Side chain edits at an antibody interface with a secreted protein

The target is a secreted protein, or possibly one domain of it: MGPALLSLAGVALGAGGSLFGQYLVSRASARQLEIQESAAHRAELKNVILKFLSIASQVEKAALTRPPNGGTAVDPVLDQLVDDLWLAQAGIDLAARSEPLRGAAYRYAARLAEAARGEIADASALRGPQVQSMDASYDDLWPGQRRAAGDSPAPS

The starting binder is an antibody Fv, made of the variable domains of a heavy chain (HC) and a light chain (LC): VH: QVQLVQSGAEVKKPGASVKVSCKASGYTFTKGPVNWMRQAPGQGLEWMGWIRLVDGTPKYADKFQGRVTFTLDTSISTAYMELSRLRSDDTAVYYCARAKGTSPQLDYWGQGTLVTVSS VL: DVVMTQSPLSLPVTLGQPASISCRSSQSLDDENAPPWLHWYLQKPGQSPQLLIYKVSNRASGVPDRFSGSGSGTDFTLKISRVEAEDVGVYYCMQQVYFPFTFGQGTKLEIK

A model of the two together, with the target as the first chain:
């Protein structure tokens, strides 16, 4: 085998190795971008969820400590909190990747709005929607991971 | 006292778009979402989605995703529904509806807008 | 999607007689310690739908007390104790628990 044929074989093998190496780098870069986007989504969603749950807590507290007055007096603090609650729920609709979280947050916000109007006699009506929202939040934050049944938060 | 007044009937050809308006009066426009429904002739009611007034965030039923757009002009208390790439089976009466206050049930309905799609 | 199935689809009734309309959901609408968002609407001929009953059993403003709603889980019922001529139209149940919100097929009430 002459030196020229060995040299051409070497160039051919080197060129093929370089193209394969470029392919591997391209795949690794795409995978790294996917990881970064998932982490960015999780961070955004976490902030939106925490804001929603914080406002939900404030609505419940204000609703449960509101003096009964027959609904003719406007409590401007509670009215503003309910508006903020619906805005935060809309933030979940935008940030969430799944319908279970959107549905759970909607149901929780709707029950809290009922409580703010004095239409809920017992705070126990808020526990189911609250737990559903927290479970759905975990599932949307960590897609593809299933919690065992015993890992669910205890009802408050 | 709350009224939802919709735009008039429309006749469209397949492939066109239609935009239906829903103007609220006698009520604060900034509360609760505007819901959109349709009803094909002789058929039942179908929920198309809603748009929240607090920030203009729409939610669409999956069946309409990609063909329908909900928008708001809060300065004139008006919601809009635009349906694109019309087909003959989009012939229906289109309704807007809202809750009283923040309750989820739909107390107030517009008069309906007939959209006819025919070649 | 939650499928809402009404029965019957056609309901001819003699004036003054009772009527009953069934609505069944493909999955439970129950919520712990609160009535689910299951509503009934009446669409009279040539009119927009109007709310009759909300959250299973609450009558909307101006709705006569001859209308009542009941049910839980997957099974809900609208009853009219004595049908009057003004009750003619199509009755729809609707759920607002799960997206997308869905209606029953409608029950057309007619006077014999």
């Amino acid at each position: 085998m002459g030196p020229a044929l060995l040299s051409l074989a070497g160039v051919a093998l080197g060129a093929g190795g370089s193209l394969f190496g470029q392919y591997l780098v391209s795949r690794a870069s795409a995978r790294q971008l996917e990881i970064q986007e998932s982490a960015a989504h999780r961070a955004e969603l976490k902030n939106v969820i925490l804001k929603f749950l914080s406002i939900a807590s404030q609505v419940e507290k204000a609703a449960l400590t509101r003096p009964p007055n027959g609904g003719t007096a406007v409590d401007p603090v509670l009215d503003q909190l309910v508006d903020d609650l619906w805005l935060a729920q809309a933030g979940i609709d935008l940030a969430a990747r799944s319908e279970p979280l959107r549905g759970a947050a909607y149901r929780y916000a709707a029950r809290l709005a009922e409580a703010a109007r004095g239409e809920i006699a017992d705070a126990s009506a808020l526990r189911g929607p609250q737990v559903q929202s927290m479970d759905a939040s975990y599932d949307d934050l960590w897609p593809g991971q299933r919690r065992a049944a015993g890992d669910s938060p205890a009802p408050s | 006292q709350v009224q939802l007044v919709q735009s008039g009937a429309e006749v469209k050809k397949p492939g066109a778009s239609v935009k239906v308006s829903c103007k609220a009066s006698g009520y604060t426009f900034t509360k609760g979402p505007v819901n959109w429904m349709r009803q094909a002739p002789g058929q039942g009611l179908e929920w198309m989605g809603w748009i929240r007034l607090v920030d203009g965030t729409p939610k669409y039923a999956d069946k309409f995703q990609g063909r329908v757009t909900f928008t708001l002009d809060t300065s004139i208390s008006t919601a809009y529904m635009e349906l694109s790439r019309l087909r003959s089976d989009d012939t229906a009466v289109y309704y807007c509806a809202r809750a009283k206050g923040t309750s989820p049930q739909l107390d107030y309905w517009g008069q309906g807008t007939l959209v006819t799609v025919s070649s | 999607d939650v499928v809402m199935t009404q029965s019957p689809l056609s309901l001819p009734v003699t004036l003054g007689q009772p009527a009953s309309i069934s609505c069944r959901s493909s999955q439970s609408l129950d919520d712990e310690n609160a009535p689910p968002w299951l509503h009934w609407y009446l669409q009279k001929p040539g009119q927009s739908p109007q709310l009759l009953i909300y959250k299973v059993s609450n009558r909307a403003s101006g709705v006569p007390d001859r209308f009542s709603g009941s049910g839980s889980g997957t099974d809900f019922t609208l009853k009219i104790s004595r049908v009057e001529a003004e009750d003619v139209g199509v009755y729809y149940c609707m759920q607002q628990v799960y997206f997308p919100f869905t209606f029953g097929q409608g029950t057309k009430l007619e006077i014999k």

The site is mostly helical and mixes nonpolar surface with many charges. Binder residues below carry an HC or LC label, target residues have none, and numbering runs sequentially along each chain, without a standard antibody scheme.

In the starting design, the second HC loop lies against the target's L87, A90 and L94, while HC K31, HC R52 and HC K59 form salt bridges with acidic residues between D79 and E99. HC W50, LC F99 and LC F101 gather around Y106, and LC W37 rests on the stretch from R107 to E114. All structures and outcomes here come from computational predictions of the interface, and none is measured.

The first variant changes R to Y at position 52 of the HC, and predicted affinity is about the same. The arginine touches A90, hydrogen bonds to Q89 and forms a salt bridge with D93. Tyrosine keeps the A90 and Q89 interactions, gives up the salt bridge and reaches W86. The added packing may offset the lost charge pair. The starting design remains the running best.

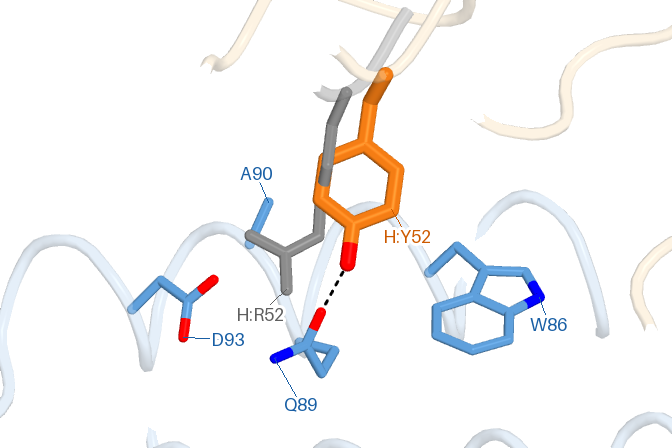
R to Y at HC position 52, with the old side chain in gray, the new one in orange, and target W86, Q89, A90 and D93 in blue. In every panel, a dashed line is a polar contact in that particular model; the description keeps to bonds found in a majority of the models.

Changing N to V at position 33 of the LC is predicted to be very harmful. The asparagine, in the first LC loop, lies against S124 and A125. With valine, the complex cannot be placed reliably, so there are no new contacts to read. A side chain that branches close to the backbone may suit this loop poorly.

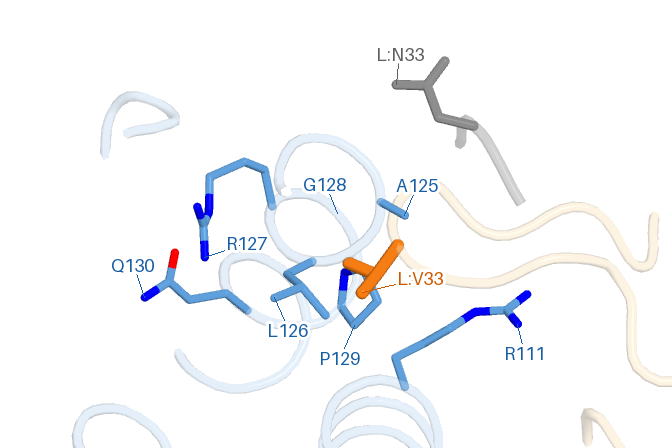
N to V at LC position 33, laid onto the earlier pose, with target R111 and A125 through Q130.

Next comes F to P at position 99 of the LC, for which predicted affinity is far lower. The phenylalanine covers G103 and Y106, where glycine's lack of a side chain lets a flat ring approach the helix. The proline variant has no dependable binding geometry. It removes the ring and constrains the backbone, and either change could matter.

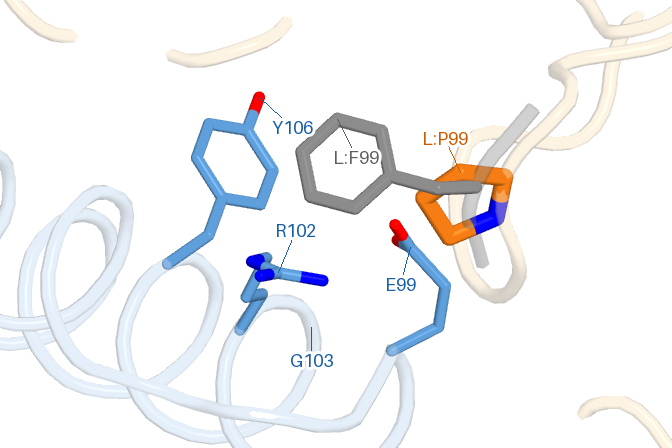
F to P at LC position 99, beside target E99, R102, G103 and Y106.

An edit of P to F at position 33 of the HC is computed to be strongly favorable. The proline, in the first HC loop, makes no consistent contact with the target, whereas phenylalanine settles against W86. Tryptophan offers a broad nonpolar surface, and covering it with another ring is a likely source of the gain. This variant becomes the running best.

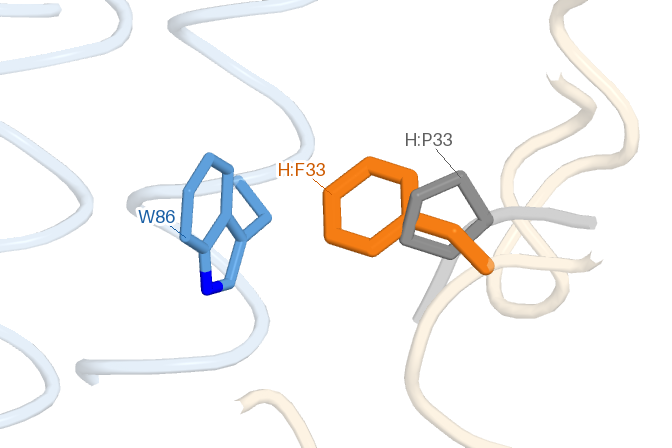
P to F at HC position 33, beside target W86.

On that background, V to L at position 54 of the HC is predicted to be helpful. The valine touches L87 in the starting design but has no steady contact in the running best. Leucine, longer by one carbon, reaches both D83 and L87. The extra reach appears to outweigh the loss of a hydrogen bond from HC S103 to R117, and the edit is carried forward alongside HC F33.

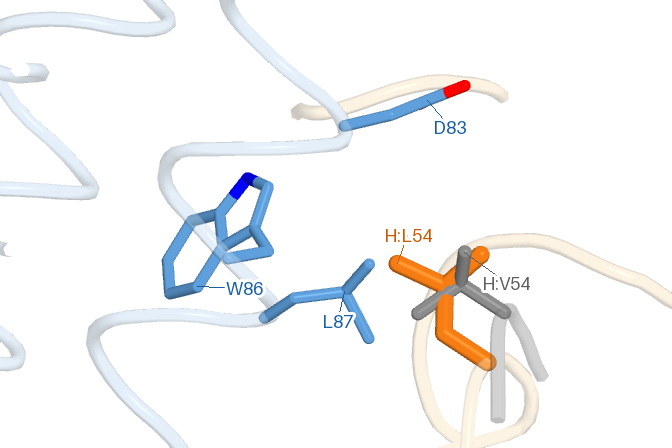
V to L at HC position 54, with target D83, W86 and L87.

With F to L at position 33 of the HC, predicted affinity is lower. Leucine is still hydrophobic, but it does not hold the contact that phenylalanine makes with W86, and the backbone hydrogen bond between LC Q96 and Y106 also disappears. Nonpolar character alone seems insufficient without the ring's reach and flat face.

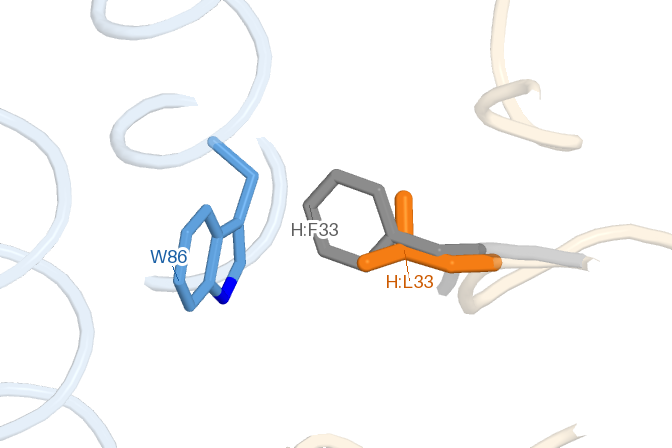
F to L at HC position 33, next to target W86.

Changing F to R at position 33 of the HC is computed to be strongly unfavorable. The ring that meets W86 is gone, and no reliable arrangement of the complex emerges. Arginine can stack on tryptophan in other settings, but here its charge may be difficult to bury.

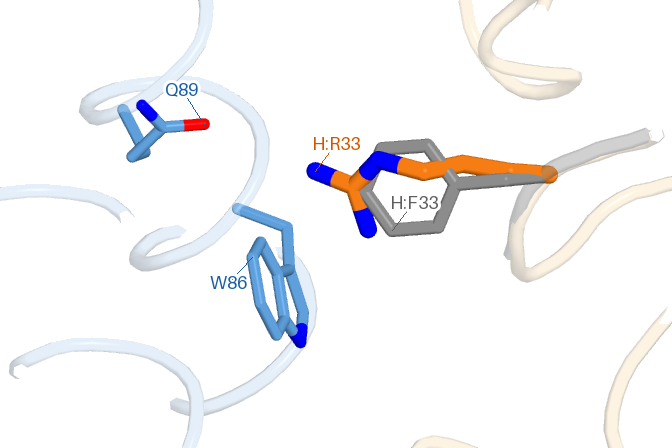
F to R at HC position 33, overlaid on the earlier pose, with target W86 and Q89.

In the third LC loop, F to W at position 99 is predicted to be very harmful. Tryptophan still touches Y106 but loses phenylalanine's contact with G103, and HC K59 now sits close to the similarly charged R102. The larger ring system probably fits less snugly against the helix and may shift its neighbors.

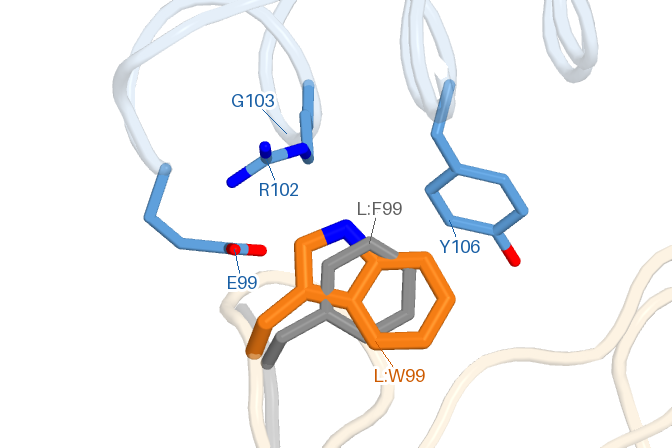
F to W at LC position 99, with target E99, R102, G103 and Y106.

The variant with F to Y at position 33 of the HC has far lower predicted affinity. Tyrosine adds only a hydroxyl to the ring that meets W86, yet the binder's placement becomes uncertain. No contacts are available to explain this, though the ring tip may lack room or a hydrogen bond partner for the added group.

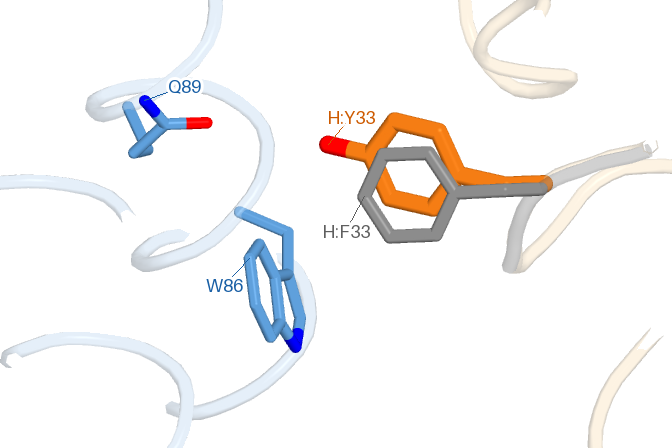
F to Y at HC position 33, laid onto the earlier pose, near target W86 and Q89.

An edit of F to D at position 101 of the LC is computed to be highly unfavorable. The phenylalanine belongs to the aromatic cluster around Y106, and the aspartate variant yields no trustworthy bound structure. A short, charged side chain would plausibly leave a gap while being costly to shield from water.

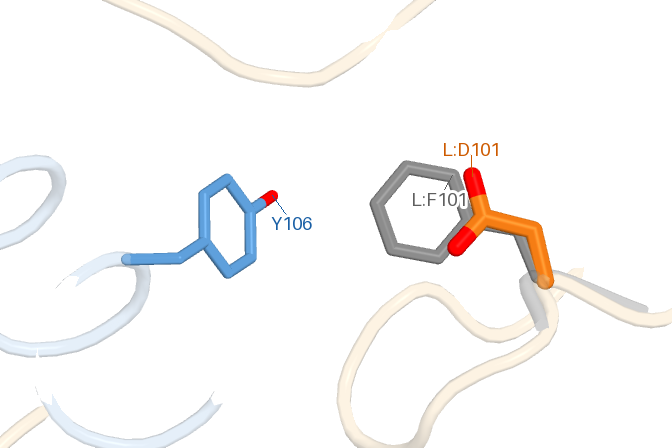
F to D at LC position 101, superimposed on the earlier pose, with target Y106.

For W to Q at position 37 of the LC, predicted affinity is much lower. Although it is a framework residue, the tryptophan spreads across R107, A110, R111 and E114 and hydrogen bonds to E114. Glutamine leaves the binding geometry unresolved. It could in principle supply a hydrogen bond, so the missing ring surface is the likelier problem.

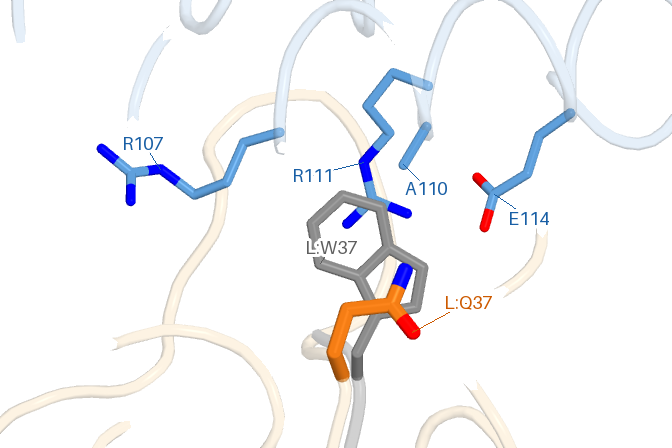
W to Q at LC position 37, overlaid on the earlier pose, with target R107, A110, R111 and E114.

Changing D to F at position 55 of the HC is predicted to be harmless, with no clear benefit. Both side chains touch L87, and the hydrogen bond from HC S103 to R117 returns in the variant. Similar results from such different residues suggest a tolerant position. The running best keeps its aspartate.

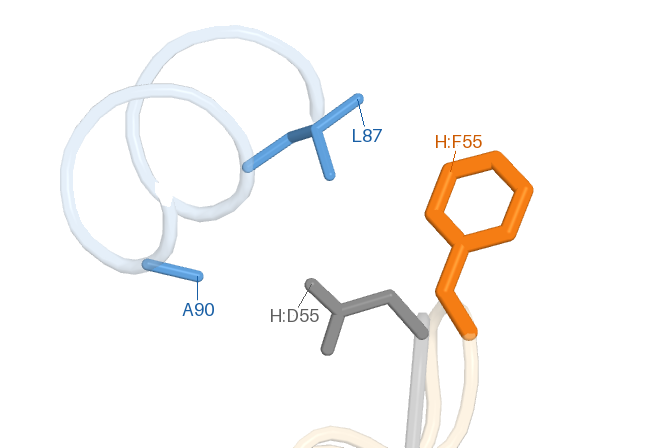
D to F at HC position 55, beside target L87 and A90.

In the same HC loop, R to L at position 52 is computed to be favorable. Leucine gives up arginine's interactions with Q89, A90 and D93 and nestles against W86 and L87. Meanwhile HC K59 picks up a salt bridge with D93, HC S103 regains its hydrogen bond to R117, and HC K31 loses its packing against D83 while keeping the charge pairing.

The likely explanation is that leucine covers more of the nonpolar patch while a neighbor takes over the acidic partner. This edit joins HC F33 and HC L54 in the running best.

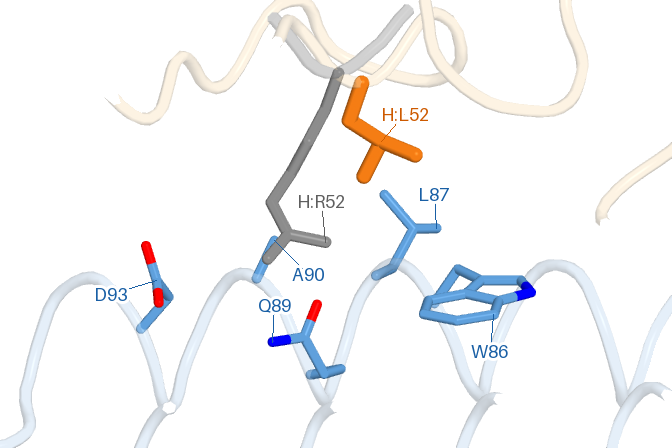
R to L at HC position 52, with target W86, L87, Q89, A90 and D93.

With N to F at position 33 of the LC, predicted affinity is essentially unchanged. Phenylalanine lies against S124 and A125 just as asparagine does, and the edit is not kept. Since a large nonpolar residue is tolerated here, the earlier valine result more likely reflects shape or backbone preference than a need for polarity.

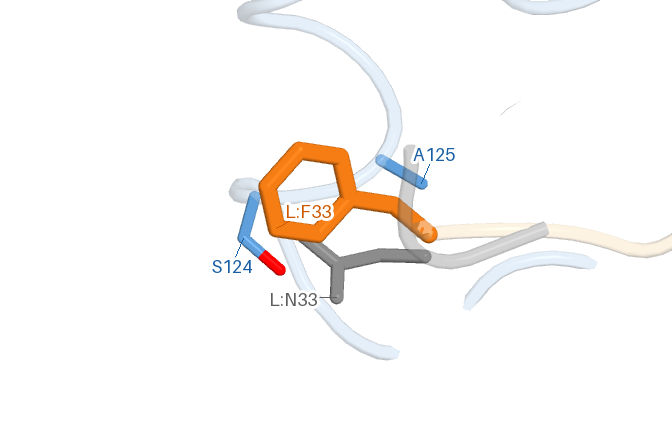
N to F at LC position 33, next to target S124 and A125.

An edit of F to N at position 33 of the HC is predicted to be very harmful. No convincing bound arrangement remains once the ring against W86 is replaced. Asparagine is small and polar, and presumably cannot cover the tryptophan as phenylalanine does.

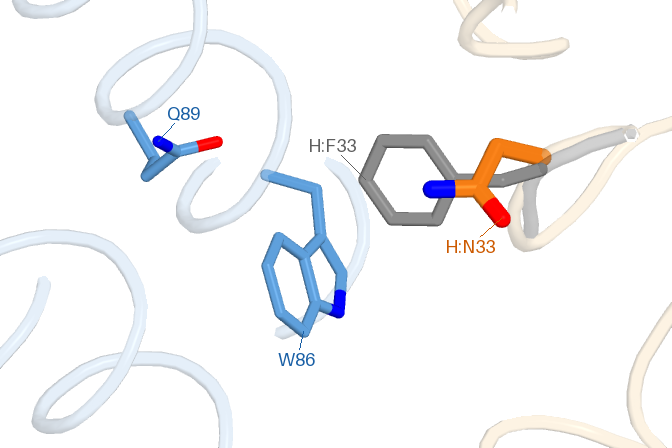
F to N at HC position 33, laid onto the earlier pose, with target W86 and Q89.

Changing K to E at position 59 of the HC is computed to be strongly unfavorable. In the running best, the lysine lies against D93 and forms salt bridges with D93 and E99. The glutamate variant cannot be positioned with confidence, but putting a negative charge beside these acids would be expected to turn attraction into repulsion.

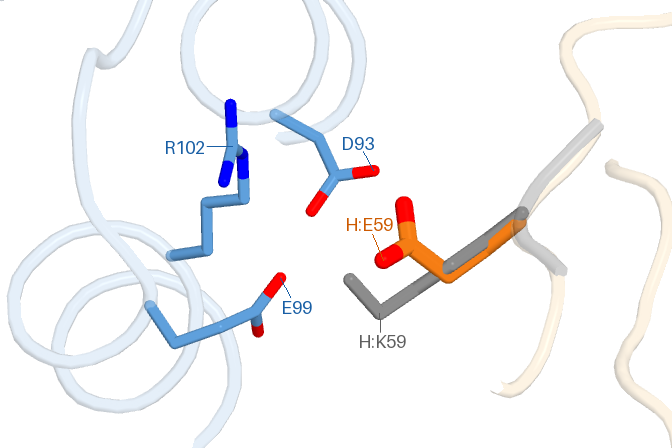
K to E at HC position 59, superimposed on the earlier pose, with target D93, E99 and R102.

In the third HC loop, P to Y at position 104 gives far lower predicted affinity. The proline only grazes Y106 and the tyrosine variant has no reliable placement, so contacts explain little. Proline may shape the loop that presents HC T102 and HC S103 to R117, or tyrosine may simply be too bulky.

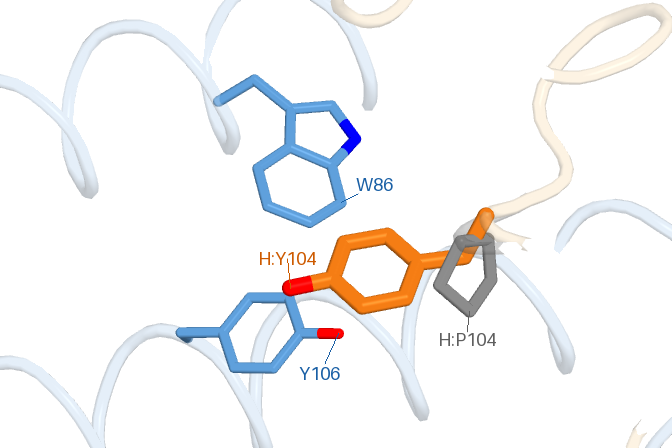
P to Y at HC position 104, overlaid on the earlier pose, with target W86 and Y106.

The best design overall carries three HC edits: P to F at position 33, V to L at position 54 and R to L at position 52. Its LC is unchanged, its modelled interface is confident, and its predicted affinity is far higher than that of the starting design.

Its sequence is: VH: QVQLVQSGAEVKKPGASVKVSCKASGYTFTKGFVNWMRQAPGQGLEWMGWILLLDGTPKYADKFQGRVTFTLDTSISTAYMELSRLRSDDTAVYYCARAKGTSPQLDYWGQGTLVTVSS VL: DVVMTQSPLSLPVTLGQPASISCRSSQSLDDENAPPWLHWYLQKPGQSPQLLIYKVSNRASGVPDRFSGSGSGTDFTLKISRVEAEDVGVYYCMQQVYFPFTFGQGTKLEIK

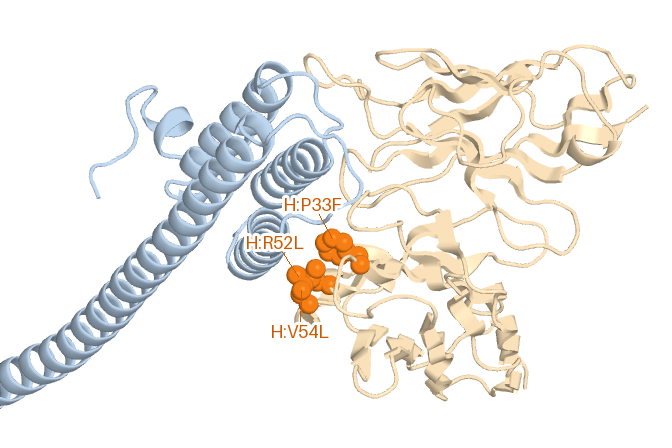
The whole final complex, with the target in pale blue, the binder in pale orange, and side chains that differ from the start as orange spheres.

For this target, the predictions favor closely fitted nonpolar side chains over W86 and L87. That means phenylalanine at HC position 33, where leucine does worse and proline, arginine, tyrosine and asparagine do far worse, along with leucines at HC positions 52 and 54. Around Y106, they favor keeping the phenylalanines at LC positions 99 and 101, which share that residue with HC W50. Farther along the target, they favor tryptophan at LC position 37.

Among the charges, the predictions favor lysine at HC position 59, facing D93 and E99. The modelled interface also pairs HC K31 with D79 and D83, LC D31 with R111, and LC K55 with E114 and E119, though no variant tests these positions.

The predictions argue against an acid at HC position 59 or LC position 101, proline or tryptophan at LC position 99, glutamine at LC position 37, valine at LC position 33, and tyrosine in place of HC P104. Adding a ring at HC position 55 or LC position 33 brings no computed gain, so extra nonpolar surface appears most useful where it reaches a part of the target that the old side chain leaves uncovered.